Designing a minibinder against CcmA

The target was the cell shape determination protein CcmA from the Patescibacteria group.

Target sequence: MFKKDGKFENFNEAETIIGESVLVKGNFESNGNIIINGSLEGEIKTKGSVLVGEKSKINANISAEEMMVKGQINGNLLILGYLAIGETAKILGDIECSQISIEKGAEINGKVFISGLKNKGEKSIEKKQKEEINNFENPII

Starting binder: GTYISVKAKNKKGEILAEKEYESKEELSKEKRSEILNELLKKVMKEADKSDEPYTTLVQVEDYDLN

Modelled complex:
């Protein structure tokens, strides 16, 4: 059971909650948020967020918009946006997402693929442009 | 081009370890994954020398030089 302090704001809006003593087999497709505190085998696909609780054991590939992992997962993760991996998480499989954070203690055995954000040279060109502008402001000639 | 930044920060926001990589060419998904996973291993190994909690953050940017 999650604490009410707001660490996971969509807790009150979860469409599906799988309790700790539950084992589910199947392919699940949803548009909503899913909280898994039990065991699951198969496949999970949602347009919403997935939260995997600390005691969960999942043998599944998971596709979601956002995800927080605190439990055990054996399978590949395809997260369109943000993936948070908590200190108790144990993941065996490959991960693809746009942004990732990993707490100390988490175990990941697999490759991490990051899609990244597209920019038109903002970071490197910004530094060069500032240096050029300063030099240009005080031409000796 | 491709810029990759991996930083391990403690609860106070202090950087315990960090590594960056930049290529003038835009990297394929597979190549950036290879580099990212190497950076992650190095950063977390260094940050683990500290006896404190931390979170490792990854940022990847693709940018156009033309």
């Amino acid at each position: 059971m999650f604490k009410k302090d707001g660490k996971f704001e969509n807790f009150n809006e979860a469409e599906t909650i799988i309790g700790e003593s539950v084992l589910v087999k199947g392919n699940f497709e949803s548009n909503g948020n899913i909280i898994i505190n039990g065991s699951l085998e198969g496949e999970i696909k949602t347009k919403g967020s997935v939260l995997v609780g600390e005691k969960s054991k999942i043998n599944a590939n998971i596709s979601a918009e956002e995800m927080m992992v605190k439990g055990q997962i054996n399978g590949n993760l395809l997260i369109l946006g943000y993936l948070a991996i908590g200190e108790t998480a144990k993941i065996l499989g490959d991960i693809e997402c746009s942004q990732i954070s990993i707490e100390k203690g988490a175990e990941i055995n697999g490759k991490v693929f990051i899609s990244g954000l597209k920019n038109k040279g903002e970071k490197s060109i910004e530094k060069k442009q500032k240096e050029e502008i300063n030099n240009f402001e005080n031409p000796i000639i | 081009g491709t810029y990759i930044s991996v930083k391990a920060k403690n609860k106070k926001g202090e950087i315990l370890a960090e590594k960056e990589y930049e290529s003038k060419e835009e990297l394929s998904k597979e190549k950036r994954s290879e580099i990212l996973n190497e950076l992650l291993k190095k950063v977390m190994k260094e940050a683990d020398k500290s006896d404190e909690p931390y979170t490792t953050l990854v940022q990847v940017e693709d940018y156009d030089l033309n």

All structures and outcomes here were computed, and none has been checked by experiment.

The first candidate, K29H/N37H, changed two residues in the binder's helix. Lys29 had formed a salt bridge with the target's Glu96 and rested against Phe113, while Asn37 had touched the target's Lys111 and Val112 and hydrogen-bonded to the Val112 backbone. The prediction was a regression from the parent, the best design so far. His29 kept only the Phe113 contact, His37 found no steady partner, and binder Leu40 moved from target Val112 to Ile102. The lost polar contacts probably mattered, though neither swap could be blamed alone.

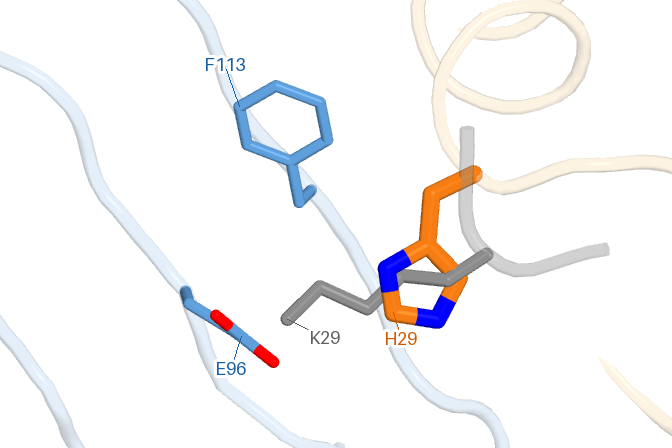
K29H is shown near target Glu96 and Phe113, with the old side chain gray, the new one orange and target residues blue. These views use one predicted model apiece and draw its polar contacts as dashes; the discussion ignores those that don't recur across predictions.

K42E reversed the charge of a helix residue that had no steady contact with the target. The change was neutral for predicted binding, and the parent stayed. Glu42 found no partner either, which may explain the indifference, although the pose shifted and binder Leu40 again traded target Val112 for Ile102.

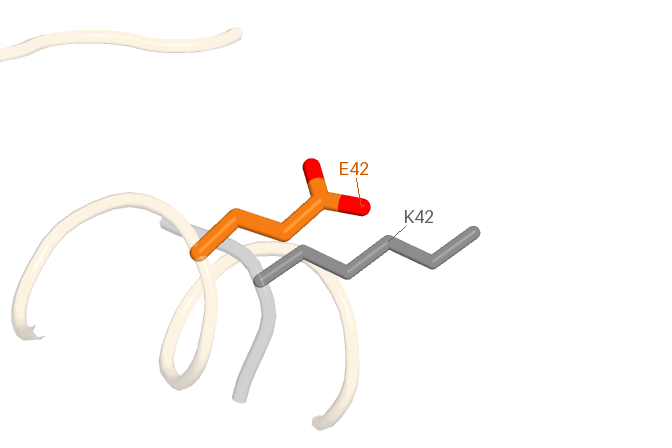
K42E is shown with no target residue close enough to draw.

S33N replaced a helix serine that had hydrogen-bonded to the backbone of target Val112 and lain against Phe113. This candidate was predicted to bind more loosely than the parent. Asn33 still touched Phe113, but the hydrogen bond was gone and the pose moved. A short hydroxyl side chain seemed to fit this close approach to the target backbone better than a longer amide.

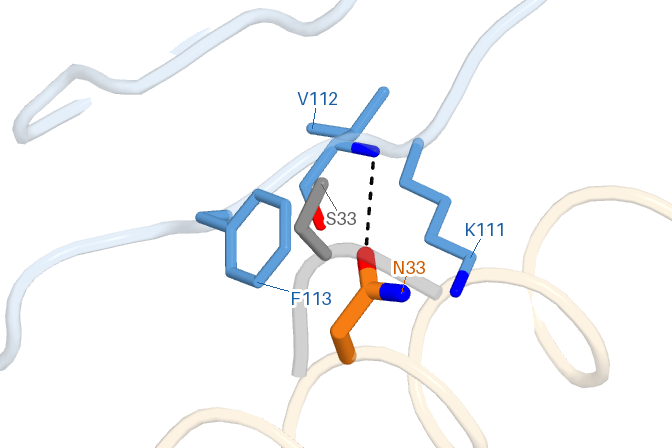
S33N is shown with target Lys111, Val112 and Phe113.

E52D shortened a binder loop residue whose backbone had hydrogen-bonded to target Lys104. All told, the variant was expected to bind no differently, and it was not kept. Asp52 only grazed Lys104, while binder Glu22 gained a salt bridge with target Lys123 and binder Glu61 a hydrogen bond to the target's Ser124 backbone. The gains and the loss may have cancelled.

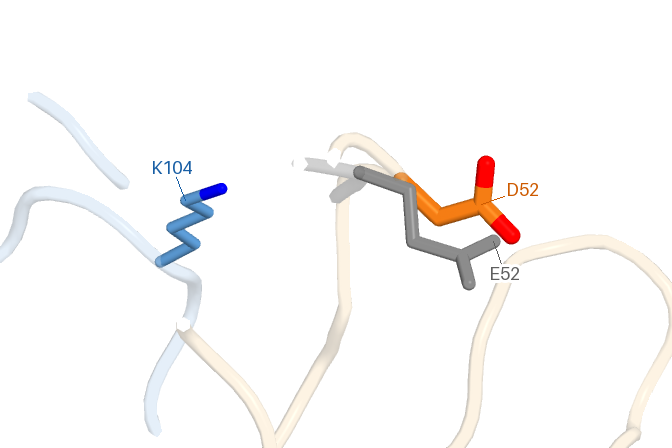
E52D is shown beside target Lys104.

E34D/Q59E altered one residue in the helix and one in the binder's third strand, neither in steady contact with the target. The computed result was an improvement, and this candidate became the parent. Asp34 formed a salt bridge with target Lys111, as did binder Glu30 a helical turn away, while Glu59 remained unengaged. Two acids around one lysine offered a plausible explanation, but the swaps were never tested separately.

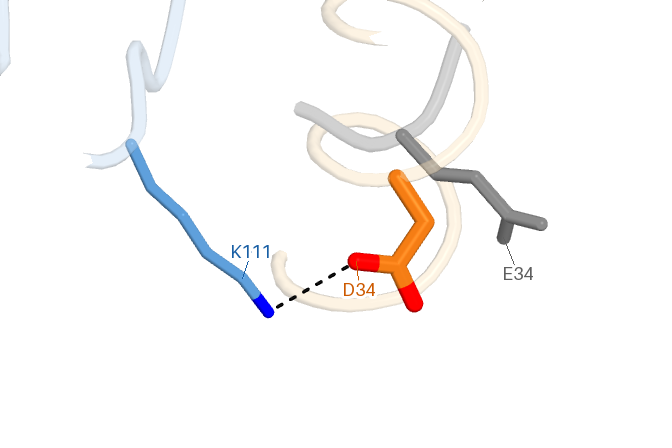
E34D is shown beside target Lys111.

L40V trimmed the helix leucine that had rested on target Val112. The swap hurt predicted binding badly. Val40 made only glancing contact with target Ile102, and binder Glu52 lost its backbone hydrogen bond to target Lys104. Valine, one carbon smaller, probably could not reach across to this hydrophobic patch.

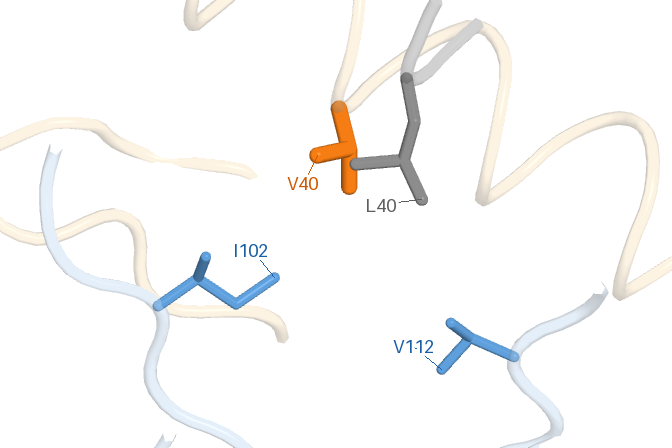
L40V is shown with target Ile102 and Val112.

T56I/L57F changed neighbors in the third strand, where Thr56 had paired backbone to backbone with target Ile102 and Leu57 had leaned on target Ser101. The modelled binding was looser than the parent's. Ile56 and Phe57 preserved both interactions, so the contacts did not explain the decline.

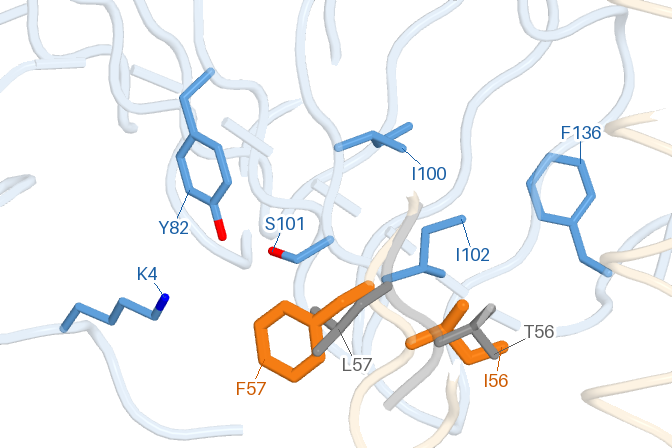
T56I/L57F is shown with target residues including Tyr82, Ile100, Ser101 and Ile102.

E61N/Y63F lay farther along that strand. Glu61 had touched and hydrogen-bonded to target Asn119, which Tyr63 only brushed. Overall, the variant was predicted to bind far more weakly. Asn61 scarcely reached target Leu117, Phe63 had no steady contact, and binder Val58 lost its backbone hydrogen bond with target Ile100. Loosening this end may have disturbed the strand pairing, though either swap could have been responsible.

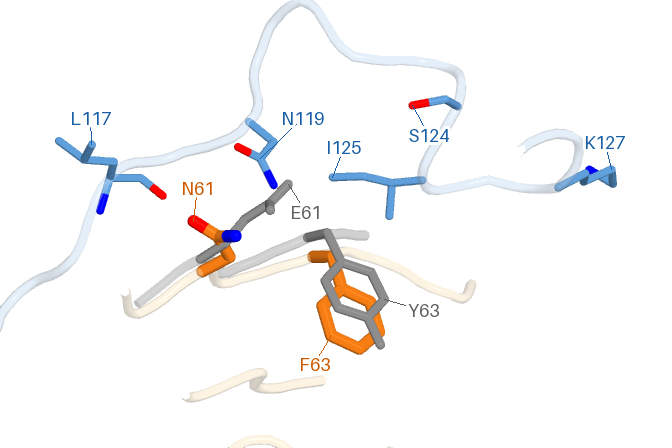
E61N/Y63F is shown with target residues including Leu117, Asn119 and Ser124.

K29F/Y54R replaced the helix lysine that had engaged target Glu96 and Phe113, along with a loop tyrosine that had lain against target Lys104 and paired with its backbone. The prediction was a large regression from the parent. The binder could not be placed reliably on the target, leaving no new contacts to interpret. Phenylalanine cannot form a salt bridge, and arginine might repel Lys104, but both explanations remained conjecture.

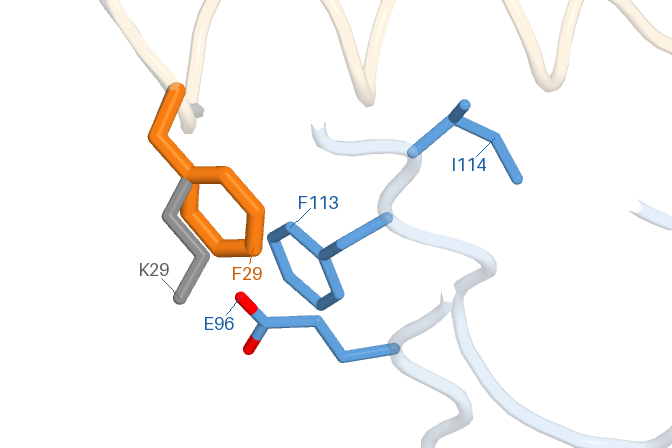
K29F is laid onto the parent's pose, with target Glu96, Phe113 and Ile114.

L40I exchanged the helix leucine that had contacted target Val112 for its isomer. The change helped predicted binding and was carried forward. Ile40 settled against target Ile102, as did binder Thr56, and binder Asn37 gained contact with target Lys111. In exchange, binder Val60 lost its contact with target Gly116 and its backbone bond to Leu117, and binder Glu61 lost its hydrogen bond to target Asn119. Since valine branches the same way and fared badly, isoleucine probably succeeded by combining that shape with enough length.

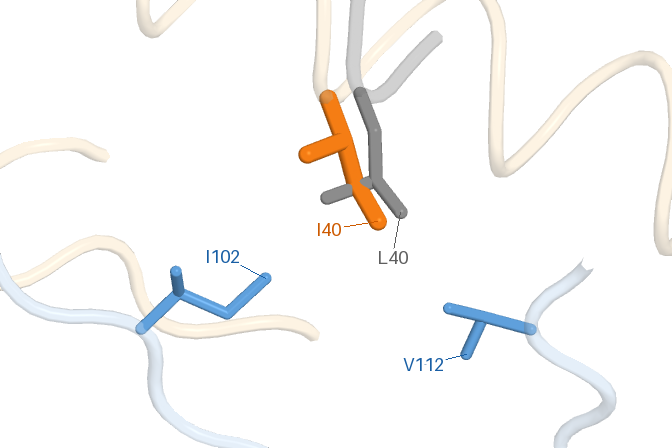
L40I is shown with target Ile102 and Val112.

M44Q put an amide in place of the helix methionine that had pressed against target Ile102. This candidate was expected to be far looser than its parent. Gln44 hardly touched Ile102, binder Ile40 and Thr56 lost their packing there too, and binder Asn37 left target Lys111. Contacts gained by binder Arg32, Thr55 and Val60 did not compensate. Glutamine is similar in length to methionine, so its polarity likely disrupted the hydrophobic cluster.

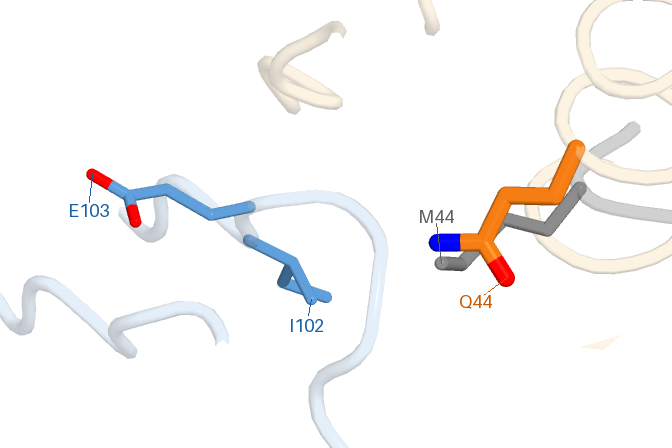
M44Q is shown with target Ile102 and Glu103.

P53S/V58M changed a loop proline that had skimmed target Lys104 and a strand valine that had both nestled against target Ile100 and paired with its backbone. Taken together, the swaps gave much weaker computed binding. Ser53 still skimmed Lys104, and Met58 touched Ile100 without the backbone bond. The pose shifted, with binder Thr55 meeting target Ser101 and binder Thr56 losing its packing on target Ile102. Methionine favors strands less than valine does, but removing proline could also have loosened the loop.

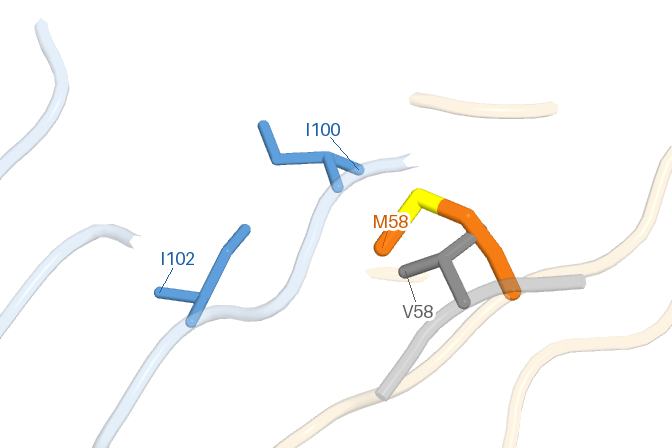
V58M is shown with target Ile100 and Ile102.

L36V shrank a helix leucine that had sat against target Val112 and Ile114. The prediction was an improvement, making this the new parent. Val36 only brushed those residues, but in the shifted pose binder Thr55 met target Ser101 and binder Val60 regained target Gly116, while binder Thr56 lost its packing on target Ile102. The smaller side chain may have let the binder sit more comfortably, though the contacts alone did not establish why.

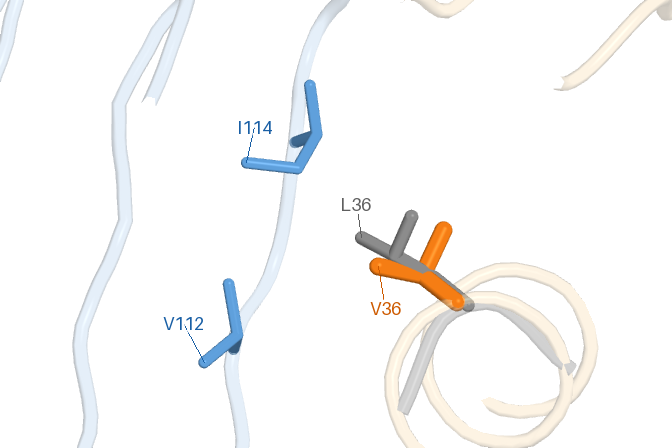
L36V is shown with target Val112 and Ile114, the old binder laid onto the new pose.

E30D shortened the helix glutamate that had formed a salt bridge with target Lys111. The swap was neutral for modelled binding and was dropped. The pose shifted, and Asp30 gave up the bridge and only grazed target Phe113. Binder Asp34 still paired with Lys111, perhaps making a second acid dispensable.

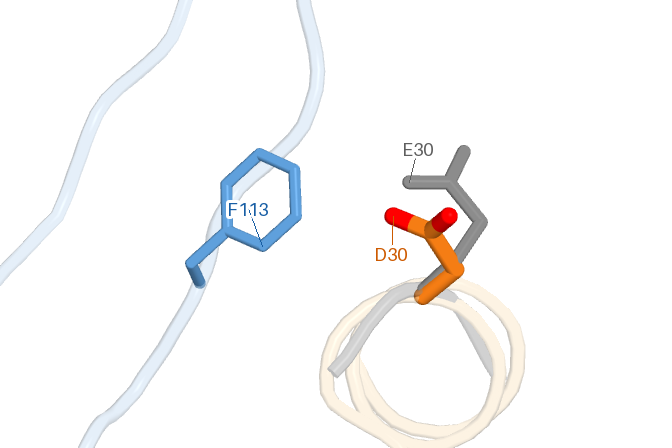
E30D is shown with target Phe113, the old binder laid onto the new pose.

T56I/L57F then came up again, on a parent now carrying Val36 and Ile40. As before, Thr56 had paired with the backbone of target Ile102 and Leu57 had touched target Ser101. Binding was predicted to be looser. Both interactions survived and Ile56 added packing against Ile102, but the pose shifted, binder Ile40 and Met44 lost Ile102, and binder Ser50 lost its backbone bond to target Lys104. The bulkier strand may have displaced the helix here, although the pair's earlier decline had come without such losses.

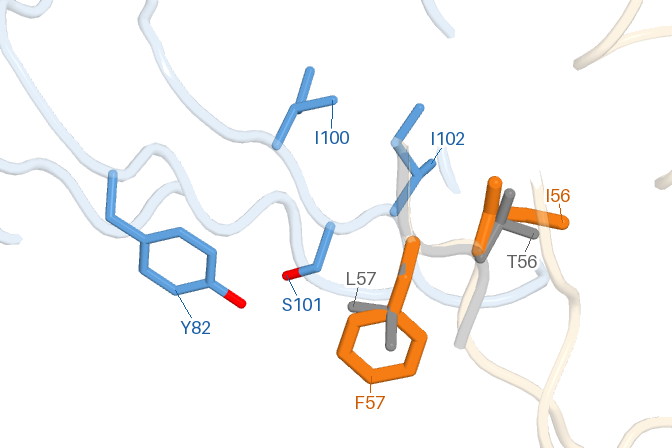
T56I/L57F is shown with target Tyr82, Ile100, Ser101 and Ile102.

R32N replaced a helix arginine that had hydrogen-bonded to the backbone of target Ile114. On balance, the variant was expected to bind no differently, so the parent stayed. Asn32 kept that bond and touched target Phe113. As the pose shifted, binder Val36 gained packing on target Val112 and binder Asn37 bonded to the target's Gly110 backbone, but binder Ser33 lost its bond to Val112. These changes apparently offset one another.

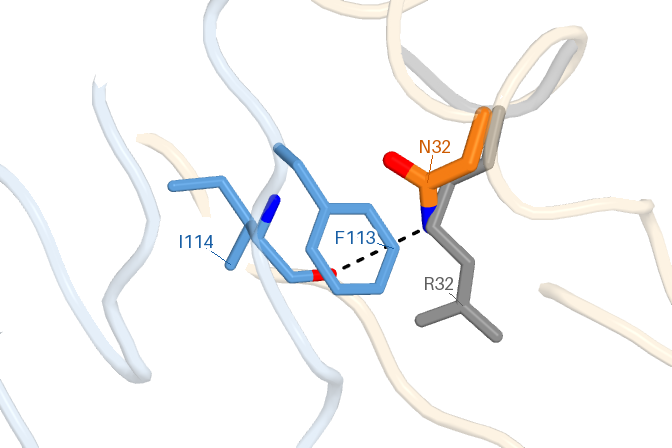
R32N is shown with target Phe113 and Ile114, the old binder laid onto the new pose.

The best design overall carried E34D/L36V/L40I/Q59E. It was predicted to bind far better than the starting binder, with a confidently modelled interface.

Final binder: GTYISVKAKNKKGEILAEKEYESKEELSKEKRSDIVNELIKKVMKEADKSDEPYTTLVEVEDYDLN

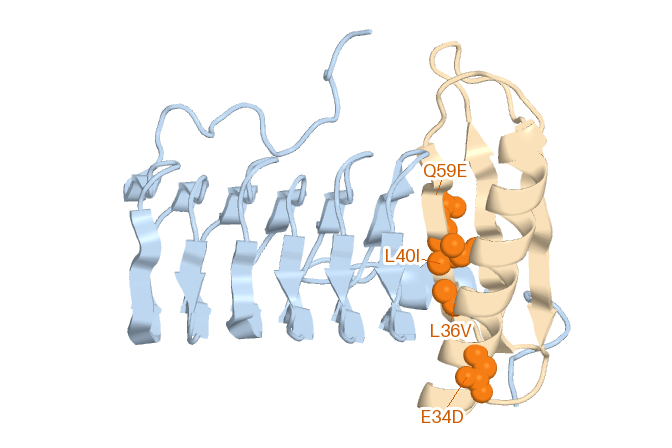
The final complex is shown with the target pale blue, the binder pale orange and the side chains changed from the start as orange spheres.

The predictions favored a binder that paired a strand with the target's Ile100 to Ile102 backbone and laid a helix along target Lys111 to Ile114. On the binder's strand, they preferred Thr56, Leu57 and Val58, with the preceding loop holding target Lys104 through backbone hydrogen bonds. Target Ile102 called for hydrophobic partners with enough reach, best supplied by binder Ile40 and Met44, whereas binder position 36 did better with the smaller valine.

Among the helix's polar residues, the favored design kept Ser33 and Asn37 bonded to the target's Val112 backbone, Lys29 opposite target Glu96, and acidic side chains beside target Lys111. Binder positions 30, 32, 42 and 52 each tolerated the one swap tried. The clearest things to avoid were a shorter side chain at 40, a polar one at 44 and a larger one at 33. Candidates that bulked up the strand, replaced Lys29 or Asn37, or altered Tyr54 or Glu61 also had weaker predicted binding, though that evidence came only from paired swaps.